Side-chain replacements in a nanobody directed at L-threonylcarbamoyladenylate synthase

The target is L-threonylcarbamoyladenylate synthase from an Acholeplasmataceae bacterium: MEELSLKEFLNLGKKDLKGKVIVFPTDTIYGIGALIDDYDGIKKIFDLKQRPYDRPLANLCFSIEQVKQYVVKIPNSVKEILAVDWPGALTVIFQKKPELELPFNKETVSFRMPLSIVALKILKNFGPLATTSINIHGTKELNDLDSIKEAFGSQIDYIITDKEIFSSVPSTVIDATGEELKVLREGQIKIRA

The starting binder is a nanobody: DVQLVESGGGLVQPGGSLRLSCAASGDIFNLISMGWYRQAPGKQRELVATINIDGSIYYADSVKGRFTISRDNAKNTVYLQMNSLRPEDTAVYYCNALRISGGNQKEEYWGQGTLVTVSS

Modelled complex:
Amino acid sequence: MEELSLKEFLNLGKKDLKGKVIVFPTDTIYGIGALIDDYDGIKKIFDLKQRPYDRPLANLCFSIEQVKQYVVKIPNSVKEILAVDWPGALTVIFQKKPELELPFNKETVSFRMPLSIVALKILKNFGPLATTSINIHGTKELNDLDSIKEAFGSQIDYIITDKEIFSSVPSTVIDATGEELKVLREGQIKIRA
Amino acid sequence: DVQLVESGGGLVQPGGSLRLSCAASGDIFNLISMGWYRQAPGKQRELVATINIDGSIYYADSVKGRFTISRDNAKNTVYLQMNSLRPEDTAVYYCNALRISGGNQKEEYWGQGTLVTVSS
Repeated sequence: MEELSLKEFLNLGKKDLKGKVIVFPTDTIYGIGALIDDYDGIKKIFDLKQRPYDRPLANLCFSIEQVKQYVVKIPNSVKEILAVDWPGALTVIFQKKPELELPFNKETVSFRMPLSIVALKILKNFGPLATTSINIHGTKELNDLDSIKEAFGSQIDYIITDKEIFSSVPSTVIDATGEELKVLREGQIKIRA
Repeated sequence: DVQLVESGGGLVQPGGSLRLSCAASGDIFNLISMGWYRQAPGKQRELVATINIDGSIYYADSVKGRFTISRDNAKNTVYLQMNSLRPEDTAVYYCNALRISGGNQKEEYWGQGTLVTVSS
């Protein structure tokens, strides 16, 4: 396990993240993540959390251009919403490109662009990260570095030590896999009809 | 704080063209998007076009194919080239910018607006 400042972490190459599990601050809490296409890194996160493999992780992204690499299309129904509400507490489920093999994803893939300078710099530099809360599945997440290190330190490869101010903003989740979008969970961001 | 200054509005005949400019100044680091909204009398403000820091662009359906957004990063300025103007394009056009603050809050900034009138 290495504790790095954001600046030190950004000096790494993408190869240094292969098979690695990263703890970093997001806009809401500390997240634990791995490169979106990294089977070994993502499997370590599932195993650490004791999470069912049929419940894929959400992905954090820096931009719509990153998302386009993994999805069949950005439907017209969500283009304005993304232009207005990302970055923010909005998770969008898309149809995954069928030719891509993403760990533990079947036909869909979800993305959120976090409202966090630290997270966005990481995502810009390395690409999307499959990311989730730091807890055993079904238990309360840990959100301080000392507790995280004590509970999971032997299973973490990198910890980003830069501090963030977290926000408890409820996330909106929309399904954009079809012609018309569906609101699966309404949070702070309200979806206009 | 970010300051946005629009220019380029005016009166034009249907089928004509105008080019709007919006210059950003101040704490412009961590700007993540800039764009244009418009508000016609008695209507709600509507999104016209945006350009994100990665170059991705959005156009409202009502202007797609007629309007072009672009930016000059050296001047921190975005442009809206408006062609084939119609009377329904008449509105006050507002420049908008989105910044992430040091506390990870989304901050929106607005210009004062520039009037575009399309009339014979």

The site combines helices and loops of the target in four stretches: Phe62 to Glu65, Lys79 to Pro87, Met113 to Leu120, and Glu164 with Ile165. The nanobody's CDR2 loop lies against the first two, CDR1 touches Pro87 and Ile117, and CDR3 reaches from Asp85 across Leu115 to Glu164. Residues are numbered sequentially along each chain, without an antibody scheme. All structures and binding outcomes described here are computed, and none has been measured.

The first trial changes Asn52 to Arg in CDR2, and the replacement is expected to help. Asparagine has no lasting contact with the target, whereas arginine hydrogen-bonds to the target backbone at Leu82, Ala83 and Trp86. Its long side chain probably reaches carbonyl oxygens left exposed near the end of a helix, which are good partners for a guanidinium group. Arg52 enters the working design, the best sequence so far, from which each trial is made and against which it is judged.

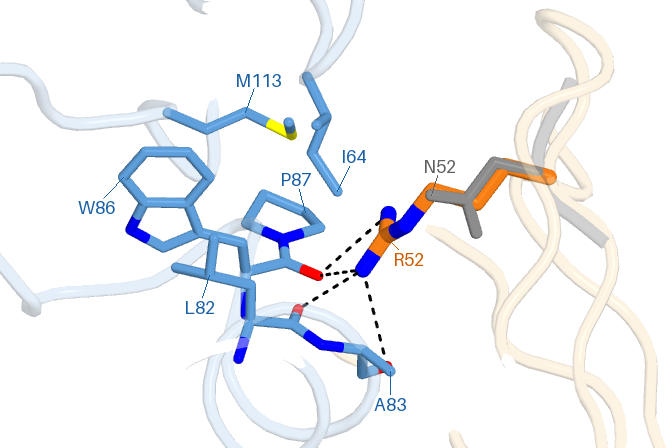
Asn52 to Arg, with the old side chain in gray, the new one in orange, and target residues including Leu82, Ala83 and Trp86 in blue. Each close-up shows one of several predicted models, with close polar atoms joined by dashes; some don't hold up in repeat predictions, and the text doesn't count them.

Changing Lys106 to Arg in CDR3 is expected to make little difference. Both side chains rest on target Leu115 and hydrogen-bond to the backbone of Pro87, while a further backbone bond shifts from Asp85 to Val84. Either long, positive side chain seems to serve, and lysine stays.

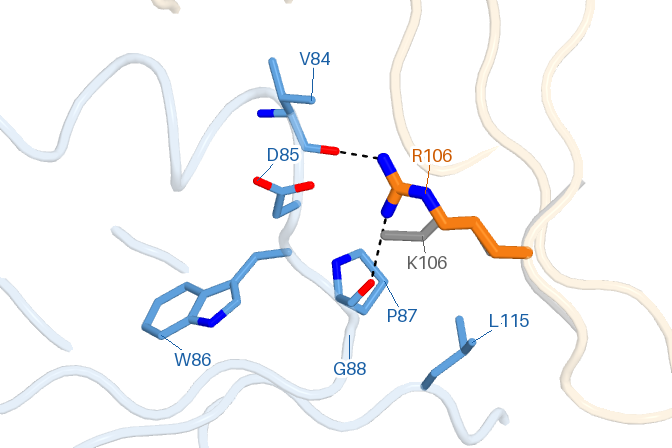
Lys106 to Arg, beside target Val84, Asp85, Pro87 and Leu115.

The replacement of Asp54 to Arg in CDR2 is expected to hurt badly. Aspartate hydrogen-bonds to target Ser63, but arginine lies against Phe62 and Lys124, bringing positive charges together. Repulsion is a likely cause, and a new hydrogen bond from the backbone of binder Ser56 to target Glu65 does not compensate. Asp54 is retained.

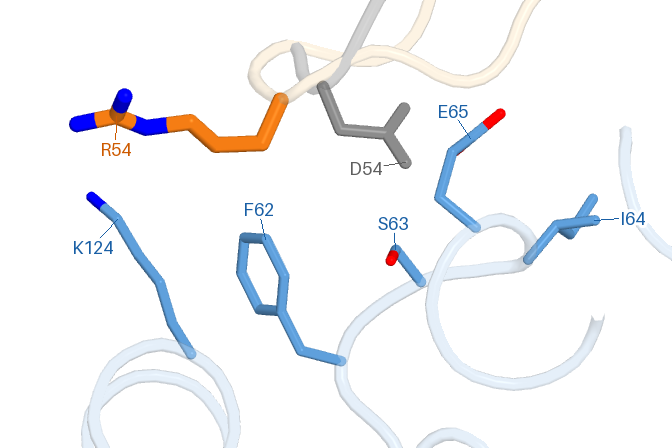
Asp54 to Arg, with target Phe62, Ser63, Glu65 and Lys124.

The next trial takes Lys106 to Ser, which is expected to hurt severely. The prediction no longer settles on a reliable binding arrangement, so serine's contacts cannot be described. It is presumably too short to reach the target backbone around Pro87 as lysine and arginine do, and it also lacks their charge. The working design keeps Lys106.

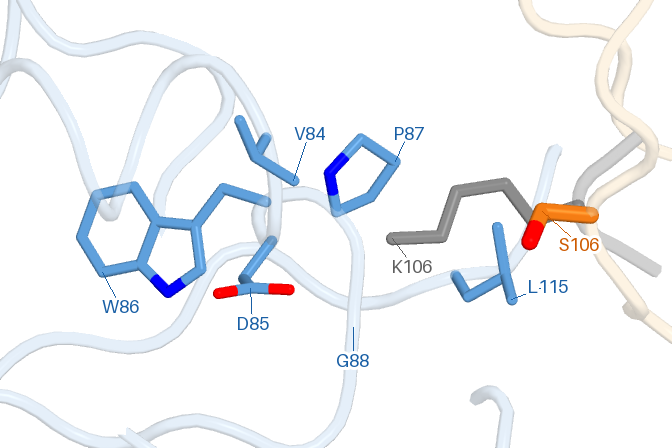
Lys106 to Ser, with target Asp85, Pro87 and Leu115.

Also in CDR3, Ser101 to Met is expected to hurt and is set aside. Serine grazes target Ile117, and methionine finds no stable partner. Meanwhile binder Asn104 gives up its contact with target Ser116 and its hydrogen bonds to Glu164 and the Ile117 backbone, and comes to touch Asp27. The larger side chain may therefore act indirectly, by changing how the loop sits.

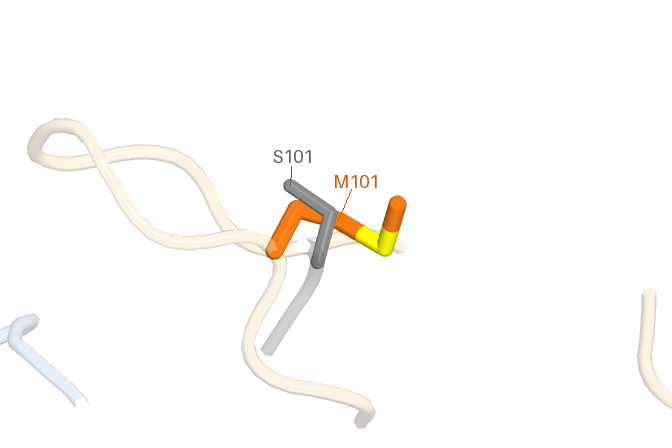
Ser101 to Met, with no target residue near enough to be drawn.

Taking Asn104 to His in CDR3 is expected to hurt a great deal. Asparagine lies on target Leu115 and Ser116 and hydrogen-bonds to Glu164 and the Ile117 backbone. Histidine keeps Ser116 and Glu164 but leaves Leu115 and Ile117, bonding to the backbone of Asp27 instead, while binder Asp54 gains contact with target Phe62. The rigid ring may fit poorly despite its new contacts, and Asn104 remains.

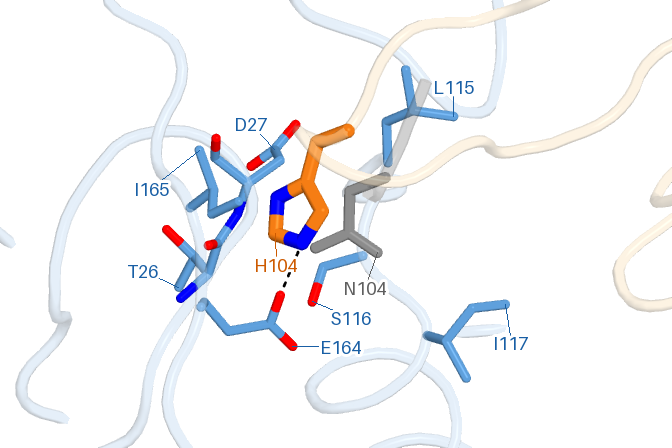
Asn104 to His, among target Asp27, Ser116, Ile117 and Glu164.

At the neighboring position, Gly103 to Ser is expected neither to help nor to hurt. Glycine makes no persistent contact, and serine only brushes target Ile165, apparently too lightly to matter. The replacement is not carried forward.

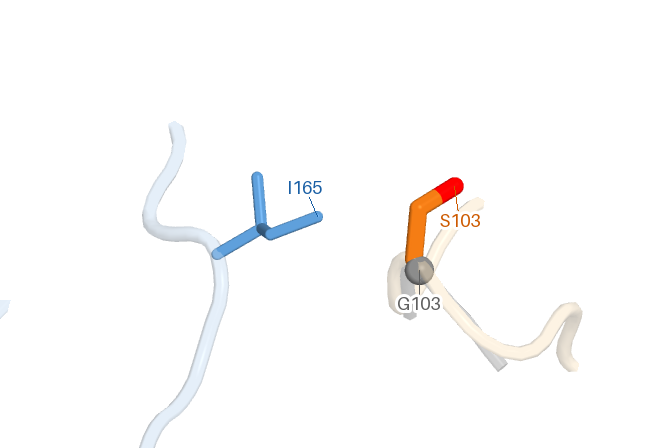
Gly103 to Ser, near target Ile165.

Near the start of CDR3, Leu98 to Pro is expected to help. The contacts do not explain why: leucine's faint touch on target Trp86 and Pro87 disappears, as do the hydrogen bonds from binder Asp54 to target Ser63 and from binder Lys106 to the target's Asp85 backbone. Proline restricts backbone rotation and might hold the loop in a suitable shape. Pro98 joins Arg52 in the working design.

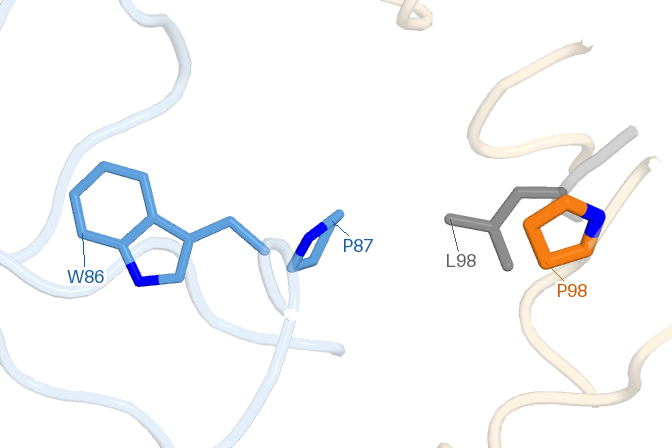
Leu98 to Pro, with target Trp86 and Pro87.

In CDR1, the trial of Phe29 to Ser gives a change that is expected to help. Neither residue keeps contact with the target, so the interface offers no direct explanation. Removing a bulky aromatic ring could let the loop settle differently, though this is conjecture. Ser29 is carried forward with Arg52 and Pro98.

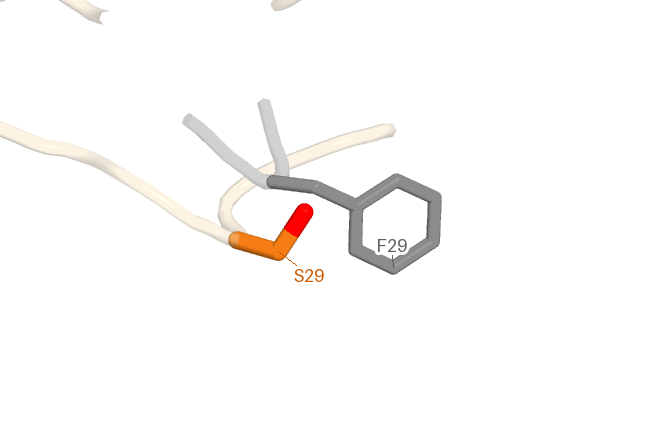
Phe29 to Ser, with no target residue within drawing range.

Back in CDR3, Gly102 to Gln is expected to leave binding much as it is. Glycine's marginal contact with target Ile117 goes, and glutamine forms nothing lasting in its place. The position seems to have room for a side chain without making use of it, and Gly102 stays.

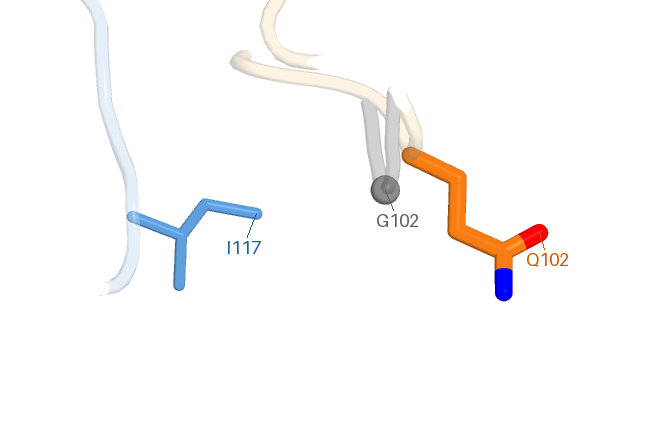
Gly102 to Gln, near target Ile117.

Changing Ile32 to Glu in CDR1 is expected to hurt greatly. Glutamate still sits against target Pro87, as isoleucine does, and binder Lys106 even gains packing on that proline. The difficulty is probably chemical: a carboxylate pressed against a nonpolar ring sheds water without gaining a polar partner. Isoleucine is kept.

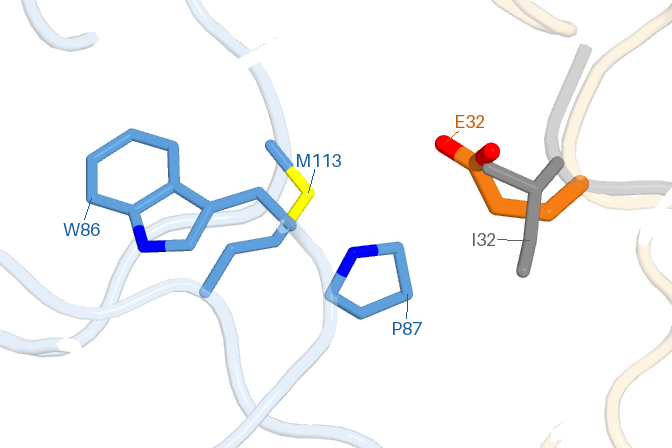
Ile32 to Glu, beside target Trp86, Pro87 and Met113.

With Asn104 to Ser, no appreciable change in binding is expected, and asparagine remains. Serine trades the contacts with target Leu115, Ser116, Ile117 and Glu164 for contact with Asp27 and a hydrogen bond to the Ile165 backbone. Asparagine's particular bonds thus appear replaceable, and moving toward Asp27 cannot by itself account for the histidine result.

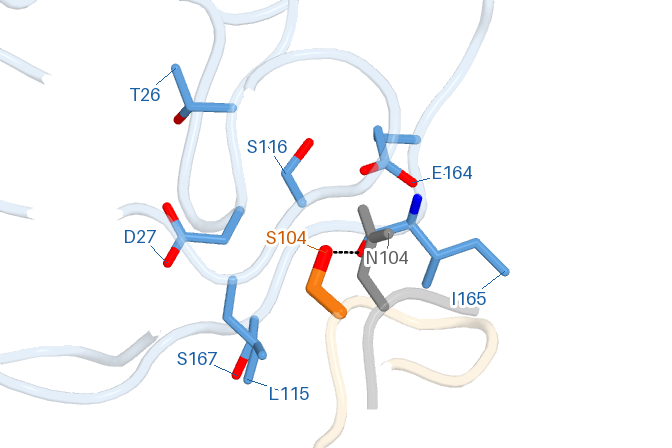
Asn104 to Ser, with target Asp27, Glu164 and Ile165.

Shortening Ile53 to Ala in CDR2 is expected to be neutral. In the working design isoleucine only skims target Phe62, and alanine loses even that. The contact seems to contribute little, and the working design is unchanged.

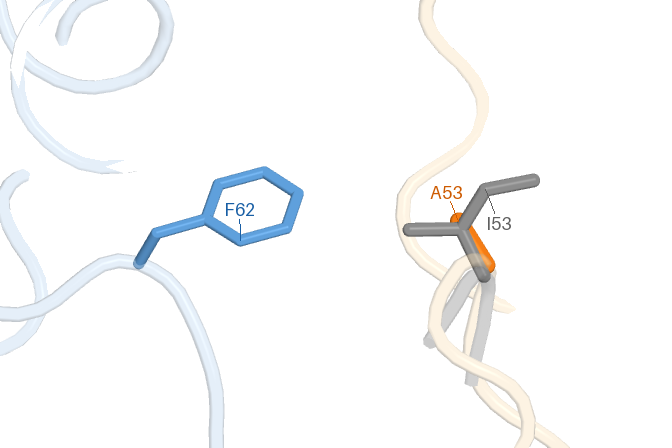
Ile53 to Ala, near target Phe62.

In CDR3, Gln105 to Lys is expected to have little effect. Each side chain makes only glancing contact with target Leu115, and the added positive charge finds no evident partner. Gln105 is retained.

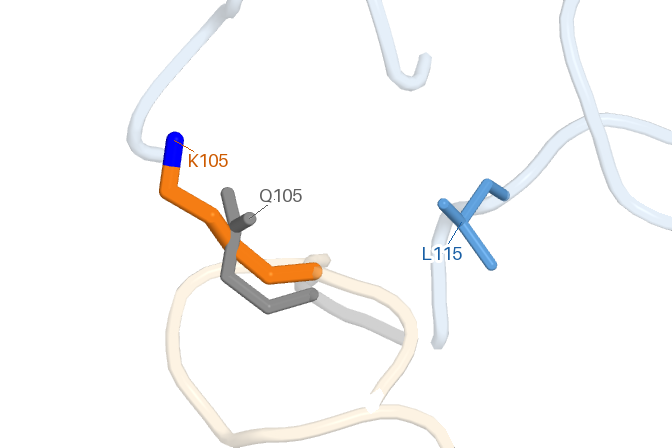
Gln105 to Lys, beside target Leu115.

The CDR1 replacement Asn30 to His is expected to bring neither gain nor loss. Histidine rests on target Ile117 as asparagine does, which suggests that its flat, polar ring can stand in for the flat amide. It is not adopted.

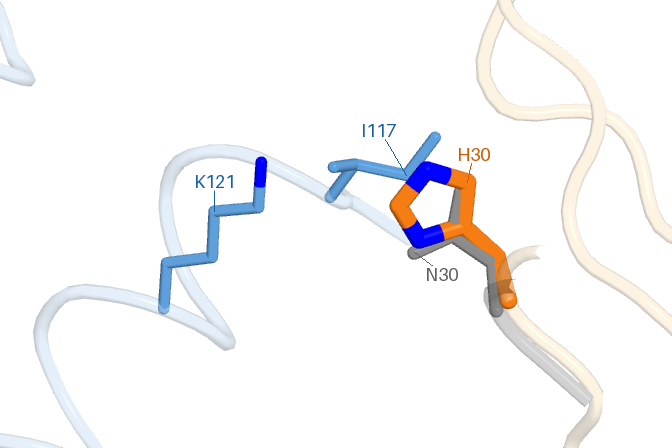
Asn30 to His, with target Ile117 and Lys121.

Another trial takes Asn104 to Arg, and this is expected to hurt. Arginine stretches along target Asp27, Glu164, Ile165 and Phe166, but loses asparagine's hydrogen bonds and forms none of its own, despite the acidic neighbors. Together with histidine and serine, this suggests that the position suits a small polar residue. Shape probably matters too, since the longer, flexible arginine does less harm than histidine. Asn104 stays.

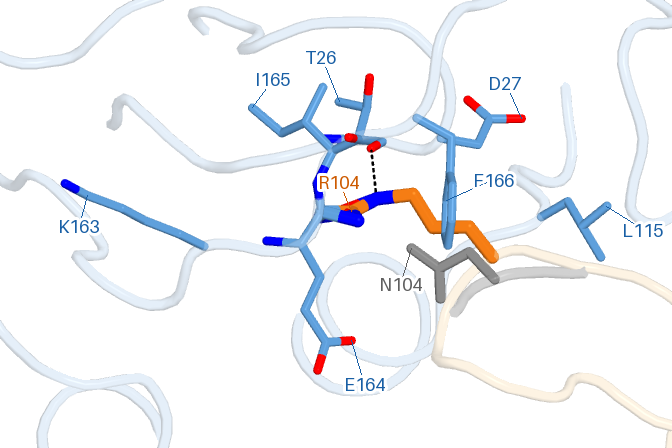
Asn104 to Arg, among target Asp27, Glu164, Ile165 and Phe166.

Changing Asn30 to Val is expected to hurt, and it is not kept. Although valine is hydrophobic, it scarcely reaches target Ile117, against which both asparagine and histidine pack. Its short, branched shape may be less able to cover that surface.

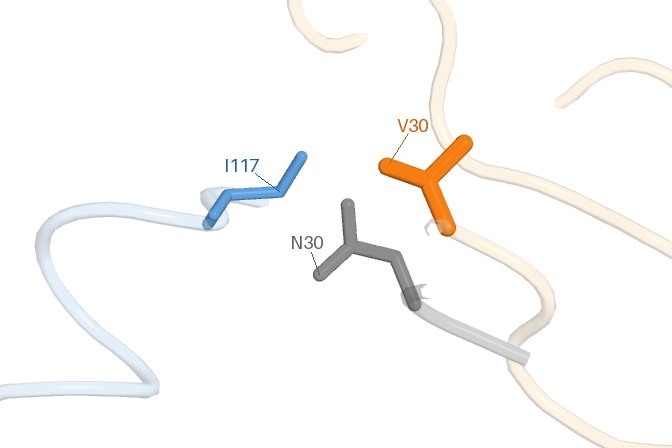
Asn30 to Val, near target Ile117.

The best design overall carries Phe29 to Ser, Asn52 to Arg and Leu98 to Pro. Together they are expected to help greatly relative to the starting nanobody, and the interface is predicted with confidence.

Its sequence is: DVQLVESGGGLVQPGGSLRLSCAASGDISNLISMGWYRQAPGKQRELVATIRIDGSIYYADSVKGRFTISRDNAKNTVYLQMNSLRPEDTAVYYCNAPRISGGNQKEEYWGQGTLVTVSS

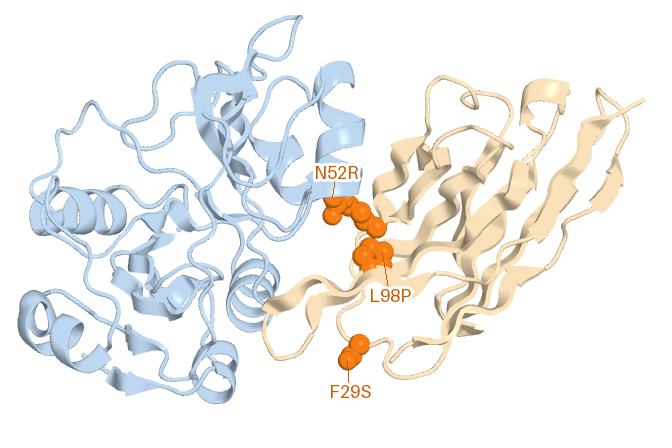
The whole final complex, with the target in pale blue, the binder in pale orange, and the side chains that differ from the start as orange spheres.

Against this target, the predictions favor long, positive side chains that reach exposed backbone. In the final model, binder Arg52 hydrogen-bonds to the backbone of target Leu82 and Trp86, and binder Lys106 to that of Val84 and Pro87; arginine also serves at 106. Nonpolar packing accompanies these bonds, with binder Ile32 on target Pro87, Ile100 on Leu115 and Ile117, and Tyr58 along Lys79, Glu80 and Ala83, although positions 58 and 100 are untested.

Elsewhere on the binder, the predictions favor a small polar residue at 104, asparagine or histidine at 30, and aspartate over arginine at 54. They also prefer Pro98 and Ser29, neither of which makes steady contact, possibly through effects on loop shape. The choices to avoid are a negative charge at 32, a positive charge at 54 beside target Lys124, a short side chain such as serine at 106, bulky residues at 101 or 104, and valine at 30.